The target is type III secretion protein Y: MTEPLISPDKRDVLSVLAYLYIKFGYPHNAAELLVALDRLDSGSRWARHARCLALLRAGHCEEAVAEAGRILEHPLDDEGRFLMLQVRVKAYWKLGLRSEARACQRMVATLLTEVAVPGASRGRAV

The starting nanobody, numbered sequentially along its chain, is: EVQLVESGGGVVQPGGSLRLSCAASGFTFSDYWMSWVRQAPGKGPEWVSSITYSGSFTYYADSVKGRFTISRDNSKNTLYLQMNSLRPEDTALYYCAREDIPGFGIYSKSSQGTLVTVSS

A model of the two together, with the target as the first chain:
Amino acid sequence: MTEPLISPDKRDVLSVLAYLYIKFGYPHNAAELLVALDRLDSGSRWARHARCLALLRAGHCEEAVAEAGRILEHPLDDEGRFLMLQVRVKAYWKLGLRSEARACQRMVATLLTEVAVPGASRGRAV
Amino acid sequence: EVQLVESGGGVVQPGGSLRLSCAASGFTFSDYWMSWVRQAPGKGPEWVSSITYSGSFTYYADSVKGRFTISRDNSKNTLYLQMNSLRPEDTALYYCAREDIPGFGIYSKSSQGTLVTVSS
């Protein structure tokens, strides 16, 4: 078995760094780190999903729509689908594309009865 | 199919301890941060604790710091919550959740929950 490009402990550190970049308002740094992490941790879905949120928070709404769309083109569980549609709703509203936003909102409404989404509060560092 | 199955709930006296377990299947467990969330009767969900992919970092809500310990065993696909010095306000339905986006409090999958009741 070939050694992975990054050790499990270093993967933990990088994911915390990306979280901190997003939390403290450095979404461009977060986006670059998440691209690198996705390449090093091939097949990780969370890096692509987190990048969409980072792009949205950075005001890169057209890119957020495009990336969320690419993720939605492949099989995705209901929770991931809910998240990517929510990114698109918010990005389309910011772009002034109301018809597109409303279409995504209707898709979200269809999923709400099938998805358990706990509160959005975040944890604190130990 | 992605499944999270928790166990270990029950009735305990104030000051007591419980250990919750959450068995994961249908996905690569070590690729996700994991969390515990609780919901008291008549209230909304409250985040309790999170743990990174390999467990190098752990995070806790202020209300449980020093009393609760999150851990994971990736070889057994199992998440744990050790709850010590339990108080009546810890009474809630506890469930484990998979974080698709670490630290944002967004969970792609969660378990059904196990009831913890702290009362004399």

All structures and effects described here are computed predictions, and real binding may differ.

The first step changes D to Y at position 100, and as a result predicted affinity increases greatly. The aspartate only grazes the target's W46, H49 and G80. The tyrosine lies against target residues E79, G80 and L83, and forms hydrogen bonds to H49 and the backbone of G80. A neutral ring with a polar tip probably suits this partly nonpolar, partly acidic patch better than a short, negative side chain. The binder also shifts: its R98 leaves both a like-charge approach to target R45 and a salt bridge to target D77, and its I101 leaves target L53. This variant becomes the incumbent, the design on which further changes are made.

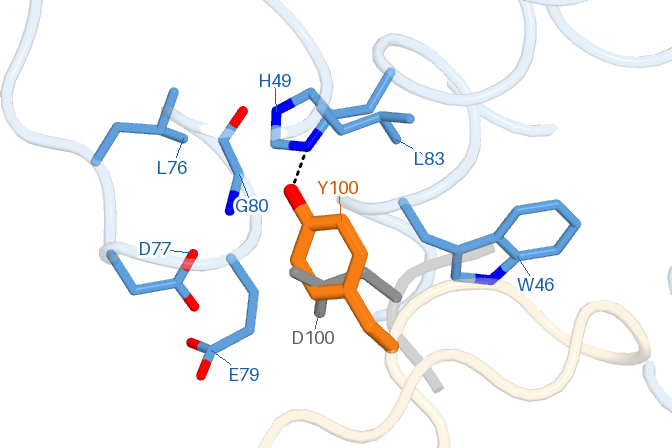
D to Y at position 100 near target H49, E79, G80 and L83, with the old side chain gray, the new one orange and target residues blue. Here and below, any dashes link polar atoms that lie close in one sampled model; only those that persist from model to model count as bonds in the text.

Under a change of Y to F at position 59, modelled affinity hardly moves. The tyrosine brushes target V16, and the phenylalanine rests on it more fully. Neither the lost hydroxyl nor the closer nonpolar contact seems to matter much, and the incumbent stays.

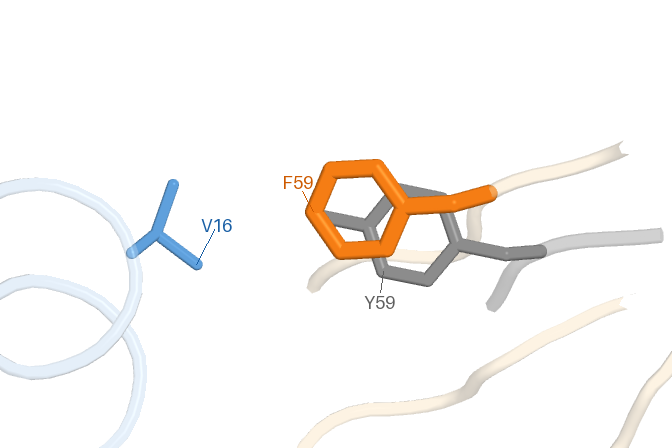
Y to F at position 59, beside target V16.

The variant with W to V at position 33 behaves in the prediction as a severely compromised binder. Tryptophan covers S15 and V16 on a target helix and hydrogen-bonds to S15. Valine is hydrophobic too, but it is much shorter, has no side-chain donor and keeps no steady contact. Binder Y53 also loses touch with target S15, and binder G55 loses its backbone hydrogen bond to target D12, suggesting that the large ring helps seat the neighboring loop. W33 is kept.

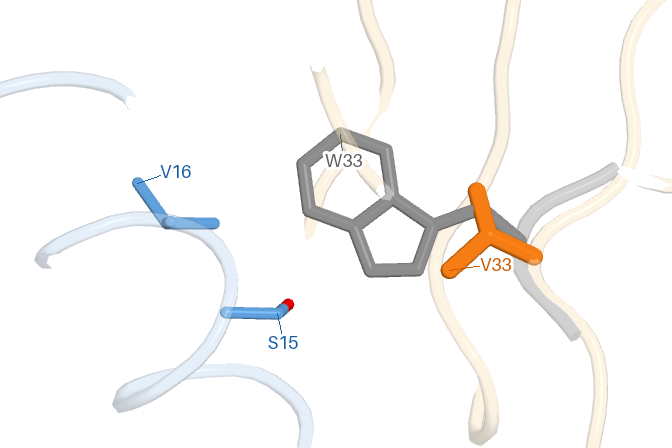
W to V at position 33, beside target S15 and V16.

The next step combines D to Y at position 31, Y to H at 53, G to L at 55 and Y to E at 107. The predicted direction for binding is steeply downward. Position 31 gives up its salt bridge to target R11. H53 gains a hydrogen bond to target D12 but loses the target's S15 and W46, while L55 adds contact with target D9 and D12. Position 107 loses a backbone hydrogen bond to target S121 and brings a negative charge near target E79. The pose shifts as well, so the loss cannot be assigned to one change, and none is retained.

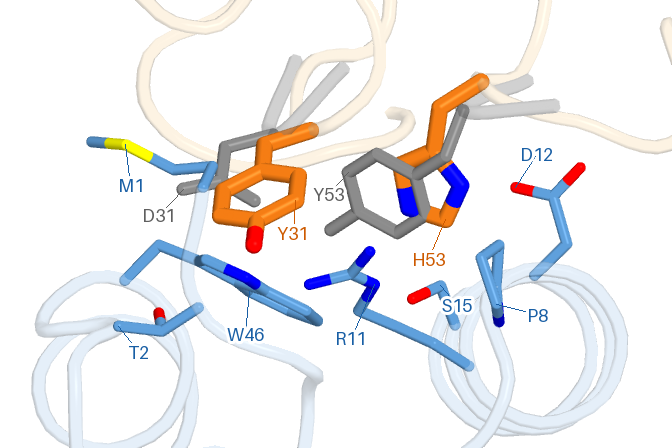
Y to H at position 53 and D to Y at position 31, with target R11, D12, S15 and W46.

Changing I to L at position 106 is expected to leave an about equally good binder. Isoleucine leans on target R124, whereas leucine only skims the target's L83, A120 and S121. The contact with R124 therefore appears dispensable. The incumbent is unchanged.

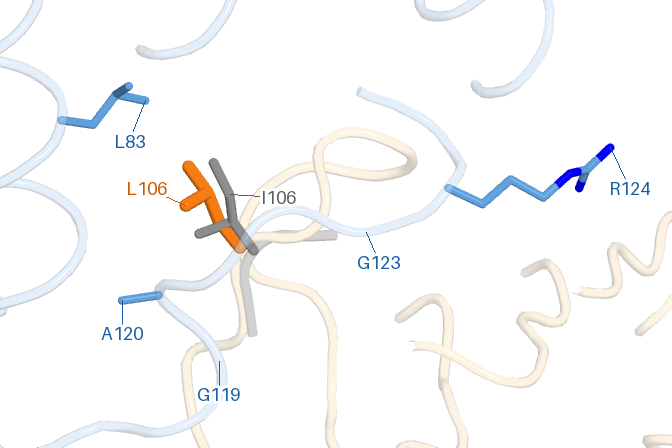
I to L at position 106, with target L83, A120 and R124.

As a result of changing W to Y at position 33, S to D at 56, P to I at 102 and Y to D at 107, predicted affinity decreases sharply. The variant cannot be placed reliably on the target, so its contacts are unknown. In the incumbent, S56 hydrogen-bonds to target D9 and D12, which could repel an aspartate. The set also replaces W33 and the proline that rests on target W46. Any of these might contribute, and all four changes are dropped.

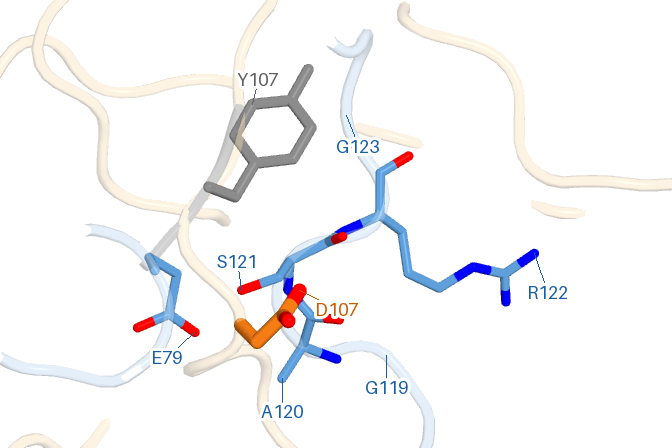
Y to D at position 107, laid onto the earlier design's pose near target E79, S121 and R122.

Under S to A at position 54, computed affinity stays roughly level. Alanine loses the serine's side-chain hydrogen bonds to target D9 and D12, but keeps the backbone bond to D12 and the contact with target P8. The hydroxyl may be spare because binder T52 and S56 already supply partners for these aspartates. With no gain, S54 remains.

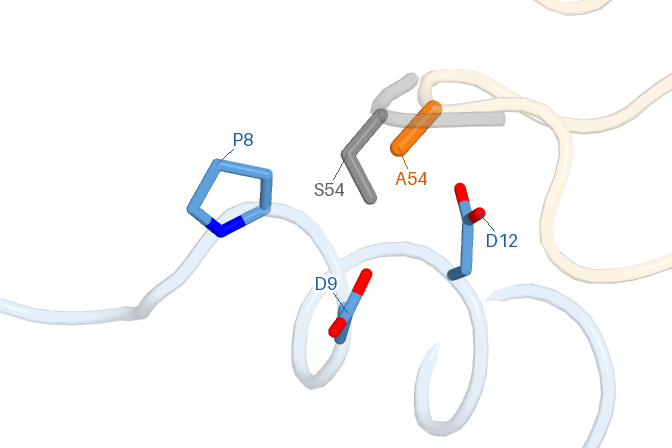
S to A at position 54, with target P8, D9 and D12.

A variant carrying Y to P at position 53, S to G at 56, Y to L at 100 and P to F at 102 is modelled as a much poorer binder. P53 makes only light contact with target R11 and D12, and G56 keeps just a backbone bond to D12. L100 touches target H49 and L83 but cannot form the tyrosine's hydrogen bonds. F102 spreads across target A18, Y19, W46 and A50, and in the shifted pose binder W33 loses its hydrogen bond to target S15. The added nonpolar contact may fail to repay the lost polar bonds, though the separate effects are unresolved. The incumbent stands.

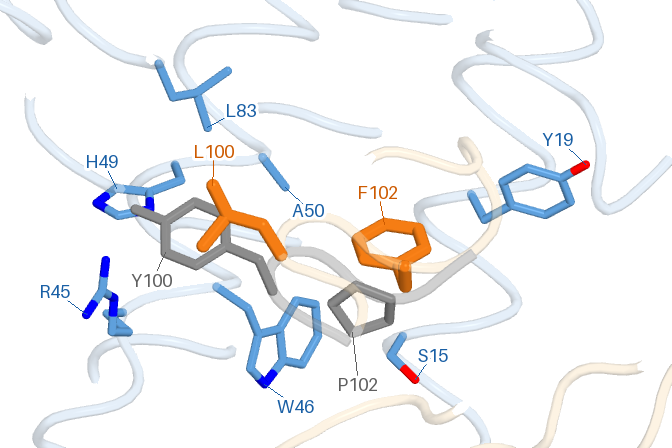
Y to L at position 100 and P to F at position 102, with target Y19, W46, H49, A50 and L83.

For I to L at position 101, the prediction shows no clear movement in binding. Both side chains nestle against the target's W46, A50 and L83, so this hydrophobic patch seems to accept either branching pattern. I101 carries forward.

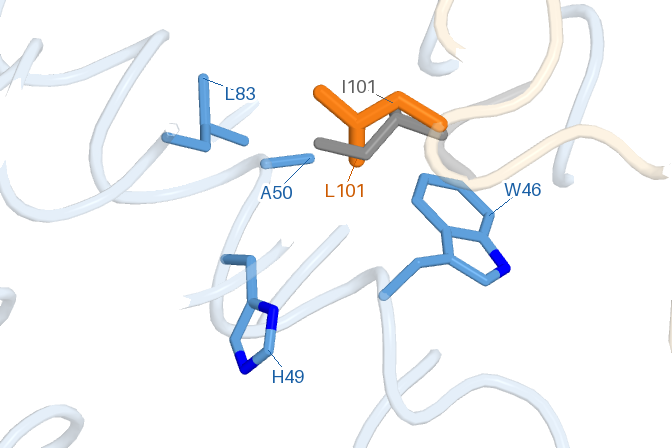
I to L at position 101, with target W46, A50 and L83.

Changing D to Q at position 31, T to R at 52, G to W at 103 and Y to S at 107 is predicted to leave a far weaker binder. No trustworthy arrangement of the complex emerges, so only the old contacts offer clues. Glutamine lacks the charge for the salt bridge to target R11. The compact T52 hydrogen-bonds to target D12, and arginine may be too long for that space despite its complementary charge. Tryptophan adds bulk where glycine just reaches target Y19. These changes are discarded.

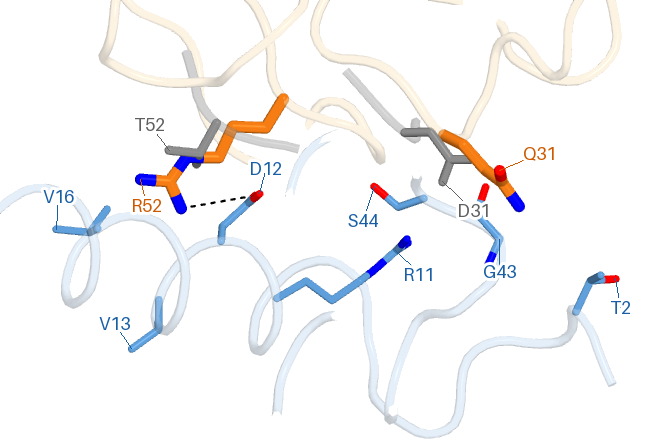
T to R at position 52 and D to Q at position 31, with target R11, D12, V13 and V16.

With S to K at position 54, Y to N at 59, G to K at 105 and I to V at 106, predicted affinity holds about steady. K54 trades the serine's side-chain hydrogen bonds for a salt bridge to target D9, while binder S56 loses its own bond to D9. N59 has no lasting contact, and K105 and V106 touch the target only lightly. Gains and losses may cancel, or each may be small. The incumbent is retained.

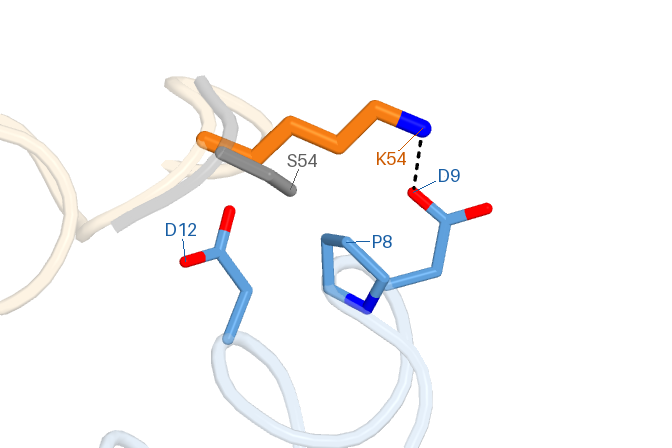
S to K at position 54, with target P8, D9 and D12.

Under Y to W at position 53, modelled affinity moves far downward. Tryptophan still lies against target R11, D12 and S15, but it presses on target W46 where the tyrosine forms a hydrogen bond. The binder shifts, and its S56 loses a hydrogen bond to target D12. The larger ring plausibly disturbs the loop's fit around that aspartate, and the change is rejected.

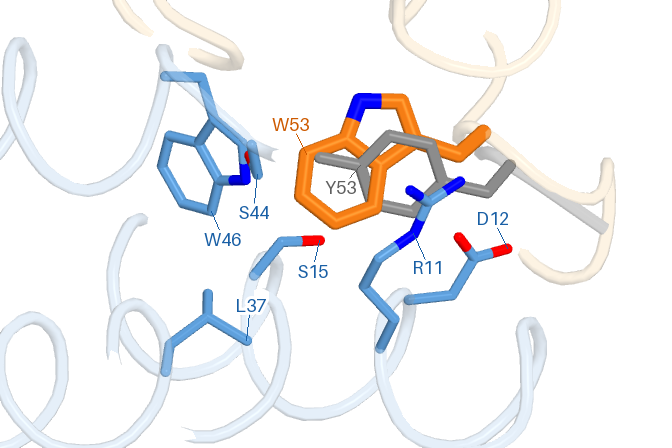
Y to W at position 53, with target R11, D12, S15 and W46.

The variant with G to Y at position 105 is predicted to bind much like the incumbent. Glycine lightly meets target residues R122 to R124, and tyrosine merely brushes R122. Elsewhere, binder W47 gains contact with target R124 and binder Y100 with target H49, to no evident benefit. The added ring seems to find little to hold, and it is not adopted.

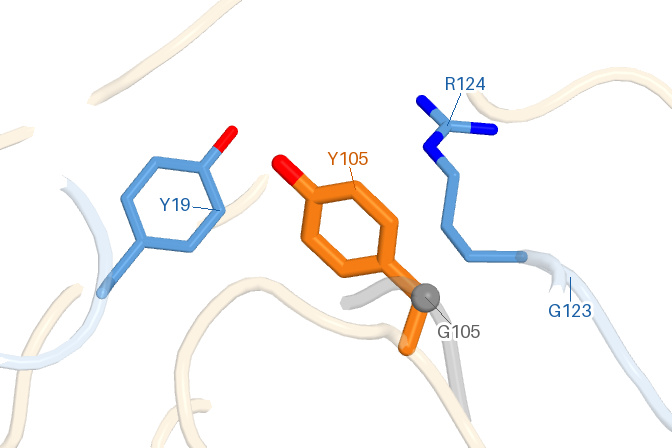
G to Y at position 105, with target Y19, G123 and R124.

For I to Y at position 106, computed binding goes neither clearly up nor down. The side chain exchanges target R124 for target E79, and binder Y100 again settles against target H49. As with leucine here, the result suggests a tolerant position. I106 stays.

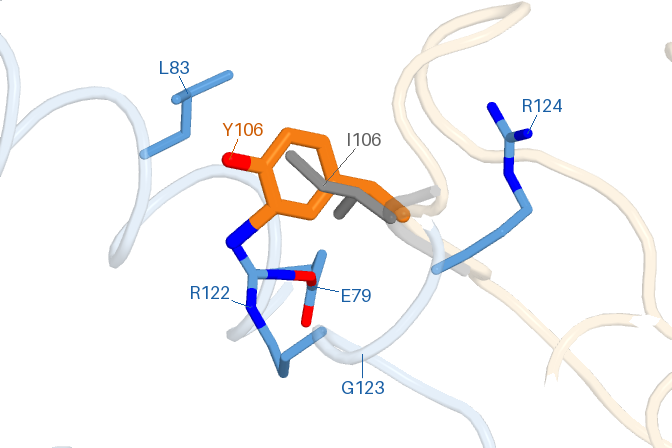
I to Y at position 106, with target E79, L83 and R124.

Changing W to K at position 33 is expected to leave a much weaker binder. Lysine only glances off target S15, losing the hydrogen bond and the contact with target V16. As with valine, binder G55 loses its backbone bond to target D12. New contacts from binder Y95 to target R122 and from binder F104 to target R57 do not make up the difference. Both replacements point to a need for the broad indole ring, and W33 remains.

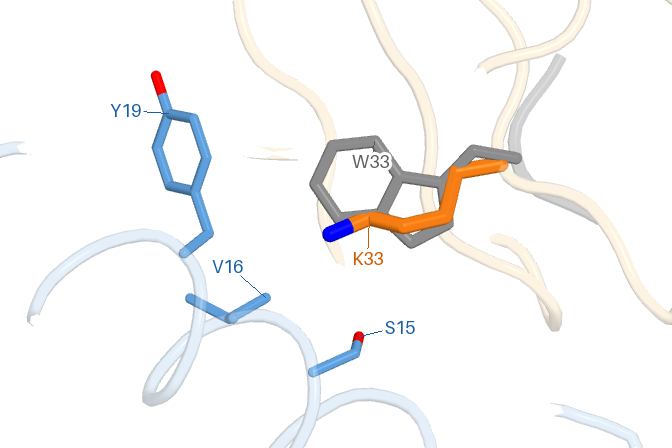
W to K at position 33, with target S15, V16 and Y19.

As a result of D to S at position 31, Y to P at 53, G to A at 105 and S to G at 108, predicted affinity increases. Position 31 exchanges its salt bridge to target R11 for a backbone hydrogen bond to target W46. P53 only skims target R11, D12 and S15, A105 makes no steady contact, and G108 loses the serine's contact with target E79. The pose shifts, however, so that binder Y32 rests on target W46 and binder R98 forms salt bridges with target D77 and E79. The gain may come from these unchanged residues, but no single change can be credited, and P53 also appears in an earlier, much poorer variant. All four changes enter the new incumbent.

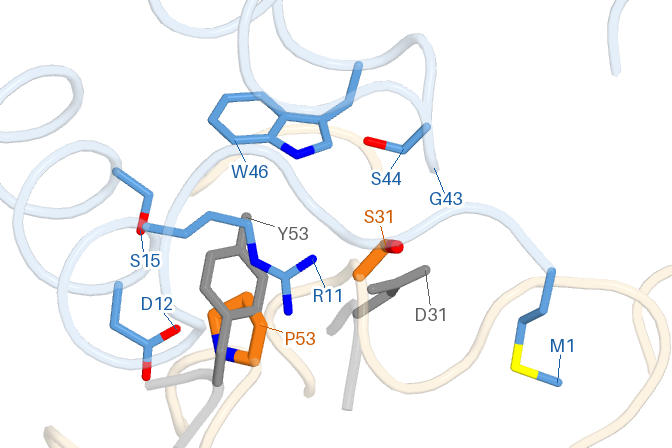
Y to P at position 53 and D to S at position 31, with target R11, D12, S15 and W46.

This design, carrying S31, P53, Y100, A105 and G108, is the best overall. It is predicted to bind far better than the start, with moderate confidence in the modelled interface. Its sequence is: EVQLVESGGGVVQPGGSLRLSCAASGFTFSSYWMSWVRQAPGKGPEWVSSITPSGSFTYYADSVKGRFTISRDNSKNTLYLQMNSLRPEDTALYYCAREYIPGFAIYGKSSQGTLVTVSS

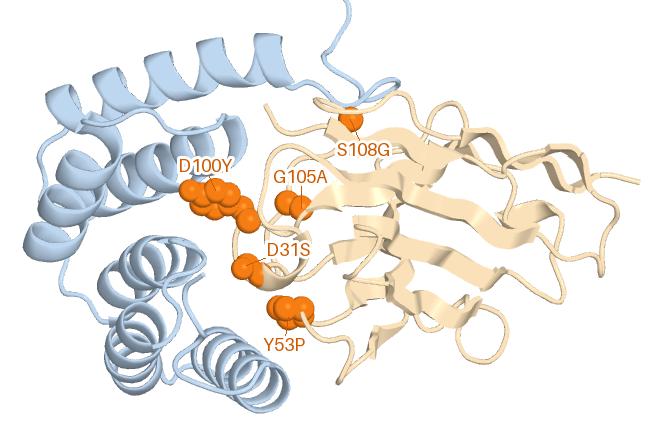
The whole final complex, with the target pale blue, the binder pale orange and side chains that differ from the start as orange spheres.

The predictions favor a binder that holds two areas of this target. At the helix bearing the target's D9, D12, S15 and V16, they favor tryptophan at binder position 33, alongside a loop whose small polar T52 and S56 and backbone hydrogen-bond to target D12, with binder F57 covering the adjacent valines. Around the target's W46, H49, E79 and L83, they favor tyrosine at binder position 100, the one change that helps on its own, and isoleucine or leucine at 101. The best design also sets its Y32 and P102 against target W46 and its positive R98 by target D77 and E79.

Binder positions 54, 59, 105 and 106 accept the single changes tried without predicted gain. The predictions disfavor valine or lysine at 33, tryptophan at 53 and aspartate at 100. Less certainly, since the evidence comes from combined changes, they also disfavor a long side chain at 52 and loss of the serine at 56.